# Substitutions in a nanobody against a bacterial 4,5-dioxygenase

The target is a bacterial 4,5-dioxygenase: MKENSIITGFHAHVYYDTETRETAARIREGLGAIFEVKFGRWHDQPIGPHPQAMYQIAFSTNQFTQVVPWLMLNREGLDILVHPETGDDVTDHTAHSLWLGNKLNLNIDFLQRIKPNAS

The starting nanobody, numbered sequentially rather than by an antibody scheme: EVQLLESGGGEVQPGGSLRLSCAASGFTVSDSIMSWYRQAPGKQREWVSTITRDGSTNYAESVKGRFTISRDNAKNTLYLQMSSLRAEDTAVYYCARLYIDKDDGEKEYGFVWGQGTLVTVKP

Here is the predicted structure of the unmutated complex.
């Protein structure tokens, strides 16, 4: 059994392509107008485990019940990964993940390659 | 400024050995996750090996048992010892530093790449 207290925050990743970048911009601007969250850079090329263009949104545990429903209602068909931060990046992007829309095929091998051995 | 400079590439016969070096400046090798990648002509860049901050190592299946990644923290240098080389190992080999970009909220991955060093294994 894992306690919720291991969660130190959440990330959302808004996925887009060249044709939907304007939609991703509307989501980013709309969310930022209402909530005080941290936006990552625009990554117009795949980076890390992400299979396509995206940007990150970092938010706190107490914002989860406001931010995630807003994204559910306002994603305009874009796929969004939501995951906690627990210190276990592999599990956070797999077993702990929440997908709005289609589940994308993350490059989990990338995360495994950089994971330190437990002992 | 962060820089990576690979060396040690060259021409070798099948079954031979080479040791690649990657001299790093602008950061401490042991504080970063360091990797080797390679790119054969006409192919996508592919992962070869990674050494993590705690010294854990991982290898692509195609090189496991033949290649060894290591680092010398005093020289701030990353190494790739290659043995039992095959024609399919012919590629430009790149040293890569993985960093976590903290400008905007943490845990965004980025790579710094070296210029590459050519390894040619004769058919």
């Amino acid at each position: 059994m894992k306690e919720n207290s291991i969660i130190t925050g959440f990330h959302a990743h808004v996925y887009y392509d060249t044709e939907t970048r304007e939609t991703a911009a509307r989501i980013r601007e709309g969310l930022g107008a209402i909530f005080e969250v941290k936006f990552g850079r625009w990554h117009d090329q795949p980076i890390g485990p992400h299979p396509q263009a995206m940007y990150q949104i970092a938010f706190s545990t107490n914002q989860f019940t406001q931010v995630v429903p807003w994204l559910m209602l306002n994603r305009e068909g874009l796929d969004i990964l939501v995951h906690p931060e627990t210190g276990d990046d592999v599990t956070d992007h797999t077993a702990h993940s929440l997908w709005l829309g289609n589940k994308l095929n993350l490059n989990i091998d990338f995360l495994q390659r950089i994971k330190p051995n437990a002992s | 400024e962060v820089q990576l400079l690979e060396s040690g590439g060259g021409e070798v016969q099948p079954g031979g050995s080479l040791r690649l070096s990657c001299a790093a400046s602008g950061f401490t090798v042991s504080d970063s996750i360091m990797s080797w990648y390679r790119q054969a002509p006409g192919k996508q860049r592919e992962w070869v090996s990674t050494i993590t901050r705690d010294g854990s190592t991982n290898y692509a299946e195609s090189v496991k048992g033949r290649f060894t990644i290591s680092r010398d923290n005093a020289k701030n240098t990353l190494y790739l010892q290659m043995s039992s080389l095959r024609a399919e190992d012919t590629a430009v080999y790149y040293c890569a530093r993985l960093y976590i970009d903290k400008d905007d909220g943490e845990k965004e991955y980025g790579f710094v790449w070296g210029q590459g060093t050519l390894v040619t294994v004769k058919p």

All structures and effects on binding are computed estimates, and none has been tested by experiment.

## The CDR3 loop and its support from CDR2

Q: What happens when the binder takes Y109L and G110I in CDR3?

A: The design ranks worse than the starting sequence. Binder Y109 lies against target G48, P49, F110 and I114 and hydrogen-bonds to D89, while binder G110 only grazes target I47. Leucine lacks both the ring and the hydroxyl, which may explain the loss, but the variant cannot be placed reliably and either substitution could be responsible.

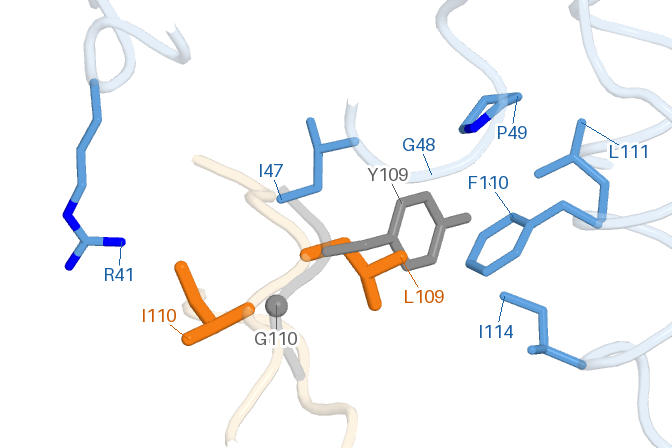
Y109L and G110I near target I47, P49 and F110, with old side chains in gray, new ones in orange and target residues in blue. In every panel, a dashed line is a polar contact in that particular model; the text goes by what most predictions agree on, which may be fewer bonds.

Q: How do E108D and G110P compare in the same loop?

A: Predicted affinity is about unchanged, and the parent sequence stays. Binder E108 rests on target G40 and H43, hydrogen-bonding to H43 and the R41 backbone. The shorter D108 instead forms a salt bridge with target R41, while binder D103 loses its own. Binder P110 makes no lasting contact. The gains and losses may simply cancel.

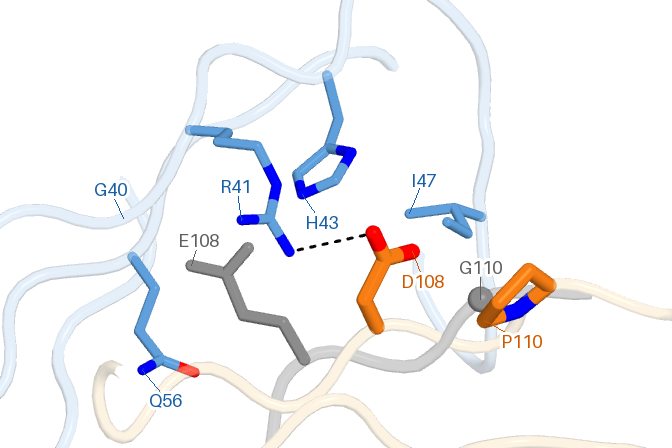
E108D and G110P beside target G40, R41, H43 and I47.

Q: What about N58Q in CDR2, with K107P and F111E in CDR3?

A: Together they are expected to hurt. In the parent sequence, binder N58 hydrogen-bonds to the target R113 backbone, K107 pairs with target E85, and F111 meets target F110. The new arrangement is uncertain, but proline removes a positive charge and glutamate puts a negative one in place of an aromatic contact, both plausible costs.

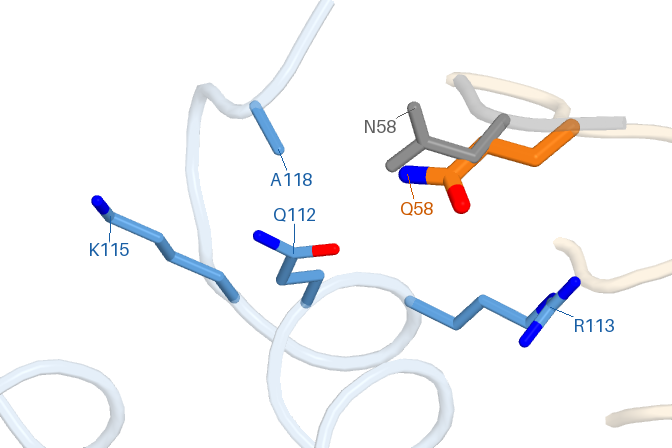
N58Q near target Q112, R113 and K115.

Q: Where does a design with E108N and G110E in CDR3 stand?

A: It ranks better and becomes the parent sequence. Binder N108 only brushes target R41 and H43, and binder E110 has no stable partner, so their own contacts do not explain the gain.

Their neighbors change, however. Binder E106 now holds the hydrogen bonds to target R41 and H43, and the binder G105 backbone bonds to target H11 and Q56. Binder D103 loses its salt bridge, and K107 exchanges target E85 for D89. The loop appears to settle differently.

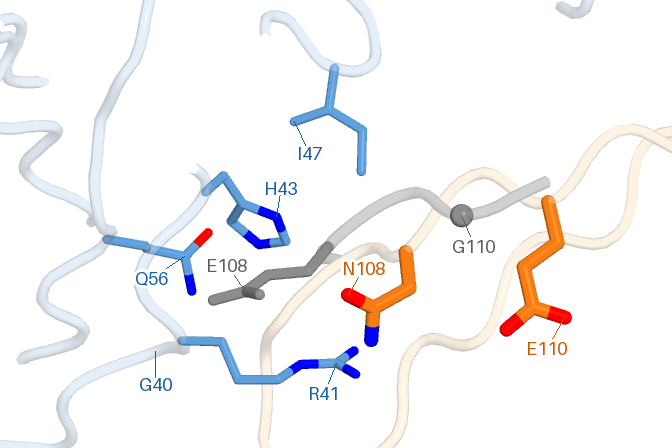
E108N and G110E with target R41, H43, I47 and Q56.

## The target's C-terminal stretch and the surface under CDR3

Q: From this parent sequence, what do N58L in CDR2 and K107Y in CDR3 do?

A: Predicted affinity decreases sharply. Leucine cannot reproduce the side-chain hydrogen bond from binder N58 to the target R113 backbone, and tyrosine cannot replace the salt bridge from binder K107 to target D89. Losing both polar links is a likely cause, though there is no dependable model of the new complex.

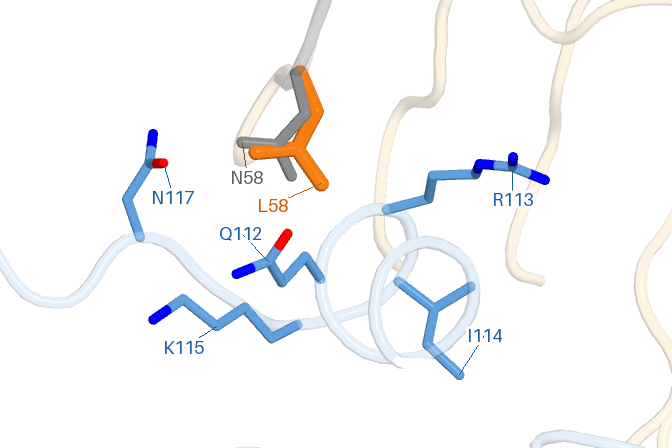
N58L laid onto the earlier design's pose, near target Q112, R113 and K115.

Q: Suppose each loop changes, with I33Y in CDR1, D54M in CDR2 and Y109Q in CDR3?

A: This design ranks far worse, and its placement is unresolved. Beforehand, binder I33 leans on target I114, D54 skims target P116, and Y109 covers target I47, G48, P49 and F110. Glutamine offers that largely nonpolar patch much less surface, and tyrosine at position 33 may crowd the target helix.

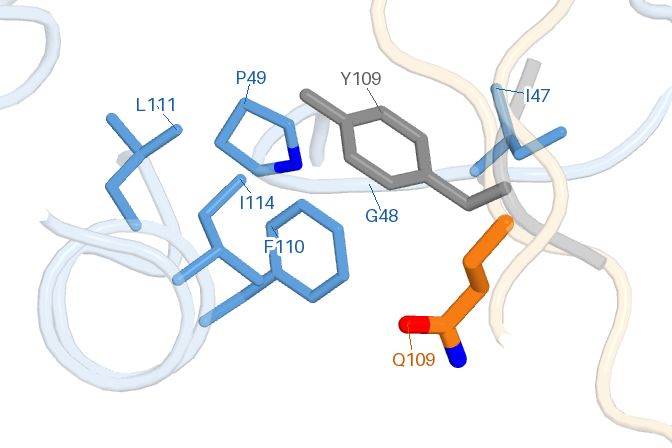
Y109Q beside target I47, G48, P49 and F110.

Q: How does the binder fare with T52F in CDR2 and G105L and E106W in CDR3?

A: These are expected to hurt greatly. Binder T52 touches target I114, G105 bonds through its backbone to target H11 and Q56, and E106 bonds to target R41 and H43. All three replacements are bulkier, and losing glycine restricts the loop's backbone. Crowding is a reasonable inference, but the new contacts cannot be assigned.

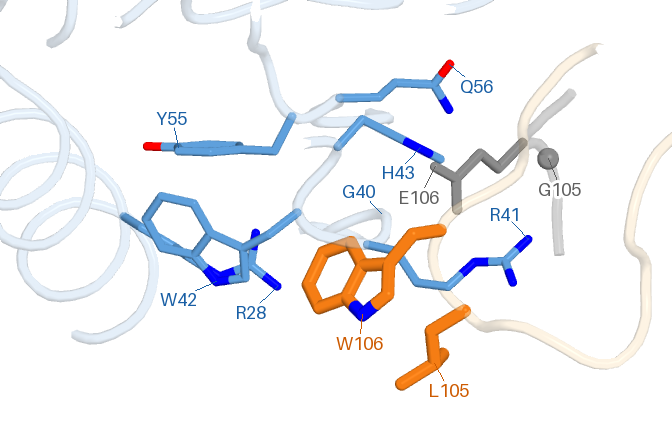
E106W and G105L laid onto the earlier design's pose, near target G40, R41, H43 and Q56.

Q: What follows from E106Q and Y109I, both in CDR3?

A: A large decrease in predicted affinity follows, with no trustworthy bound arrangement. Glutamine keeps the length of binder E106 but alters its charge and hydrogen bonding beside target R41 and H43. Branched isoleucine may cover target I47 to P49 and F110 less well than the flat ring of binder Y109.

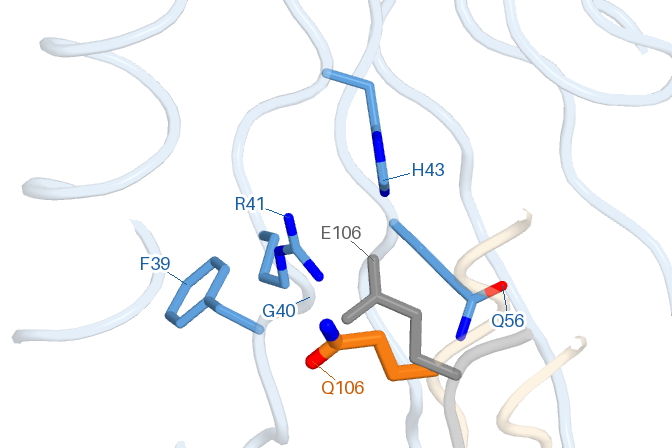
E106Q among target G40, R41, H43 and Q56.

Q: And N58D in CDR2 together with F111M in CDR3?

A: The pair ranks far worse, and the model leaves its position in doubt. Aspartate resembles binder N58 in shape but cannot donate a side-chain hydrogen bond to the target R113 backbone. Methionine stays hydrophobic but gives up the ring that binder F111 sets against target F110. Either loss could matter.

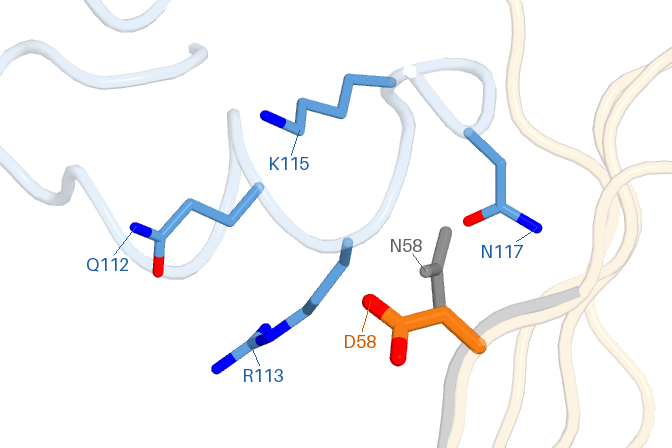
N58D laid onto the earlier design's pose, beside target Q112, R113 and K115.

Q: What is the effect of I33F, N58M and I100V, in CDR1, CDR2 and CDR3 respectively?

A: Predicted affinity decreases steeply. Binder I33 sits against target I114, which binder I100 only just reaches. Phenylalanine may be too large there, while methionine lacks the amide linking binder N58 to target R113. Without a reliable structure, these explanations remain tentative.

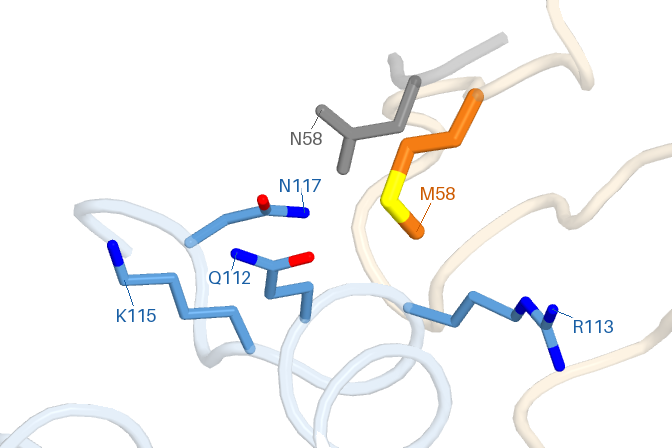
N58M near target Q112, R113, K115 and N117.

Q: How do S56V in CDR2 and L98N in CDR3 turn out?

A: They are expected to hurt substantially. Binder S56 lies along target P116 and N117 and bonds to the N117 backbone, while binder L98 contacts target F110 and I114. The variant has no settled placement, but it removes a hydroxyl from a polar contact and adds an amide to a greasy one, probably a mismatch at each site.

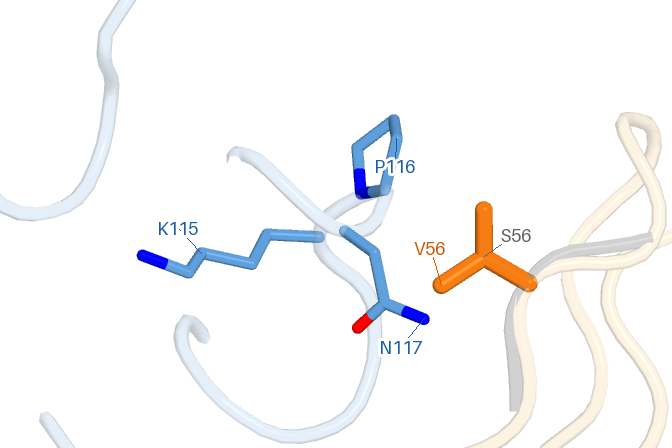
S56V laid onto the earlier design's pose, alongside target K115, P116 and N117.

Q: What if T52E and N58Q in CDR2 accompany Y109I in CDR3?

A: The design ranks far worse, with its contacts undetermined. Glutamate brings charge to where binder T52 meets target I114. Glutamine retains the amide of binder N58 but may overreach the target R113 backbone, and isoleucine removes the ring over target P49 and F110. Their separate effects are unknown.

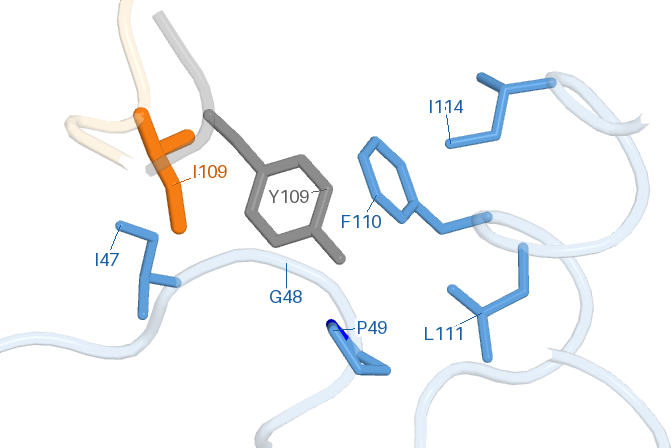
Y109I laid onto the earlier design's pose, near target I47, P49 and F110.

Q: Where do T50I in CDR2 and G105K in CDR3 leave the design?

A: It ranks worse. Binder T50 has only marginal contact with target R113, whereas the binder G105 backbone bonds to target H11 and Q56. Lysine may disfavor the loop shape that glycine permits, although the variant's geometry is too uncertain to show this.

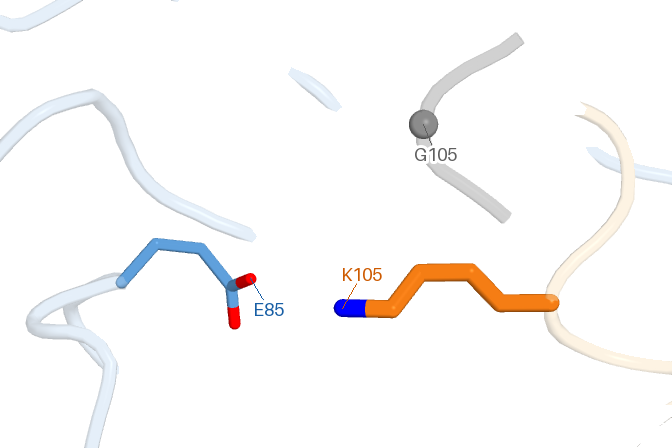
G105K laid onto the earlier design's pose, with target E85.

Q: What comes of N58W in CDR2 and Y109V in CDR3?

A: Predicted affinity decreases greatly, and no clear binding arrangement emerges. Tryptophan puts a large ring where binder N58 makes a compact bond to target R113. Valine is probably too small to span target I47, G48, P49 and F110 as binder Y109 does.

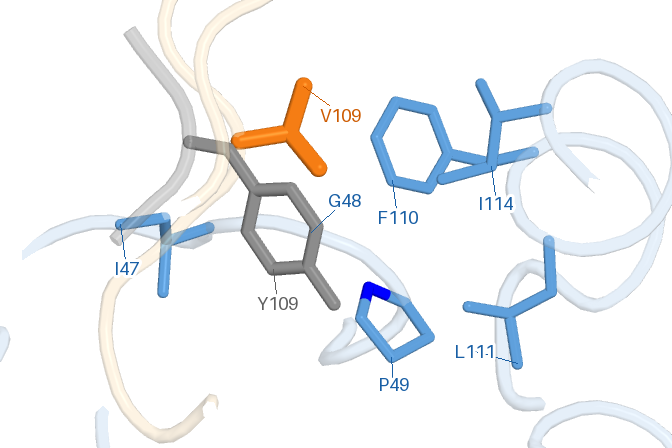
Y109V laid onto the earlier design's pose, beside target I47, G48, P49 and F110.

## The target loops around K38 and P116

Q: How does the design respond to N58K in CDR2 and E106L in CDR3?

A: It ranks far better, and both substitutions carry forward. Binder K58 trades the bond to target R113 for bonds to the Q112 and K115 backbones, while lying against R113. Binder L106 gives up glutamate's hydrogen bonds, keeps contact with target G40 and Q56, and adds K38, F39 and A58.

Binder K107 also gains a salt bridge with target E85 and a backbone bond to target Q56, which binder G105 loses. Leucine seems to suit this patch, and lysine can donate to backbone carbonyls, but the credit cannot be divided.

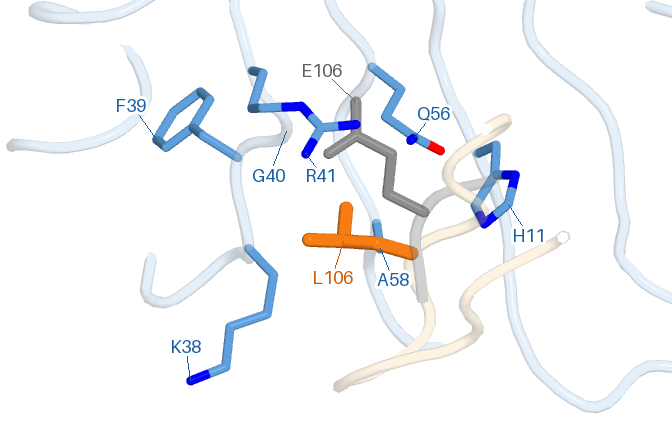
E106L with target K38, F39, G40, Q56 and A58.

Q: What do D54K in CDR2 and D104Y in CDR3 do to this parent sequence?

A: They are expected to hurt, and neither is kept. Binder D54 rests against target P116, whereas K54 finds no consistent partner. Binder Y104 contacts target K38, as D104 does. The lost proline contact may contribute, as may removing a negative charge beside the target's lysine.

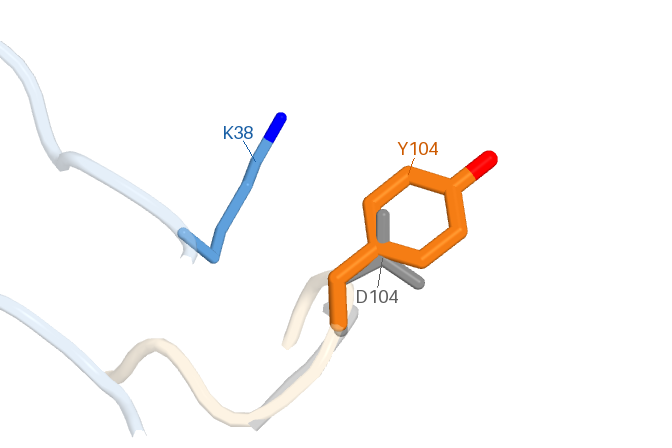
D104Y next to target K38.

Q: What about K58N in CDR2, with K102R and N108E in CDR3?

A: Predicted affinity increases, and all three are kept. Binder N58 returns to the target R113 backbone in place of Q112 and K115, and binder position 102 has no persistent contact with either side chain.

Where binder N108 merely leans on target R41, E108 forms a salt bridge with it, bonds to its backbone and to target H43 and Q56, and touches G40. Binder E110 now meets target R41 too. This network is the likeliest explanation, though N108E is not tested alone.

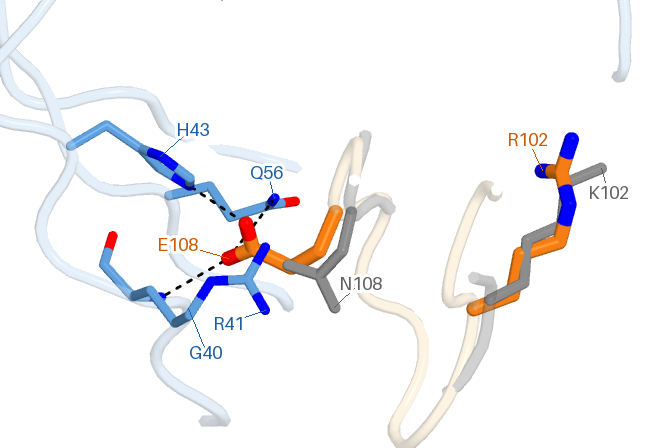
N108E and K102R with target G40, R41, H43 and Q56.

## The whole interface

This last design is the best overall and ranks far better than the start, with a confidently predicted interface. Its net substitutions are K102R, E106L and G110E.

Its sequence is: EVQLLESGGGEVQPGGSLRLSCAASGFTVSDSIMSWYRQAPGKQREWVSTITRDGSTNYAESVKGRFTISRDNAKNTLYLQMSSLRAEDTAVYYCARLYIDRDDGLKEYEFVWGQGTLVTVKP

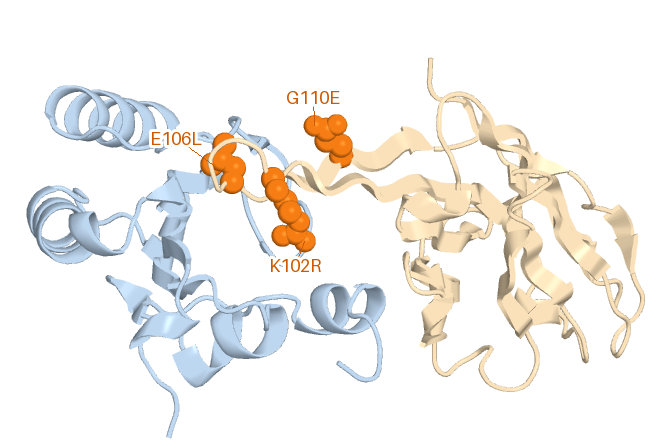
The final complex, with the target in pale blue, the binder in pale orange and side chains that differ from the start as orange spheres.

At the target helix bearing F110 and I114, the predictions favor a largely hydrophobic cover from binder I33, T52, L98, Y109 and F111, with framework W47 against target R113. Binder Y109 also spans target I47 to P49. Toward the target's C-terminus, they favor hydrogen bonds to the backbone from serine at binder position 56 and asparagine or lysine at 58, with binder D54 against target P116.

Along CDR3, the favored pattern is glycine at 105, leucine at 106 against target K38 to G40 and A58, lysine at 107 for target E85 and D89, and glutamates at 108 and 110 around target R41. Context appears to matter, since designs rank better both on removing binder E108 when position 106 is glutamate and on restoring it when 106 is leucine.

Because every design combines substitutions, cautions about single positions are inferences. The predictions disfavor designs that remove the rings of binder Y109 or F111, enlarge I33, T52 or G105, make L98 polar, or take away the charge at 107 or the hydrogen-bond donor at 58.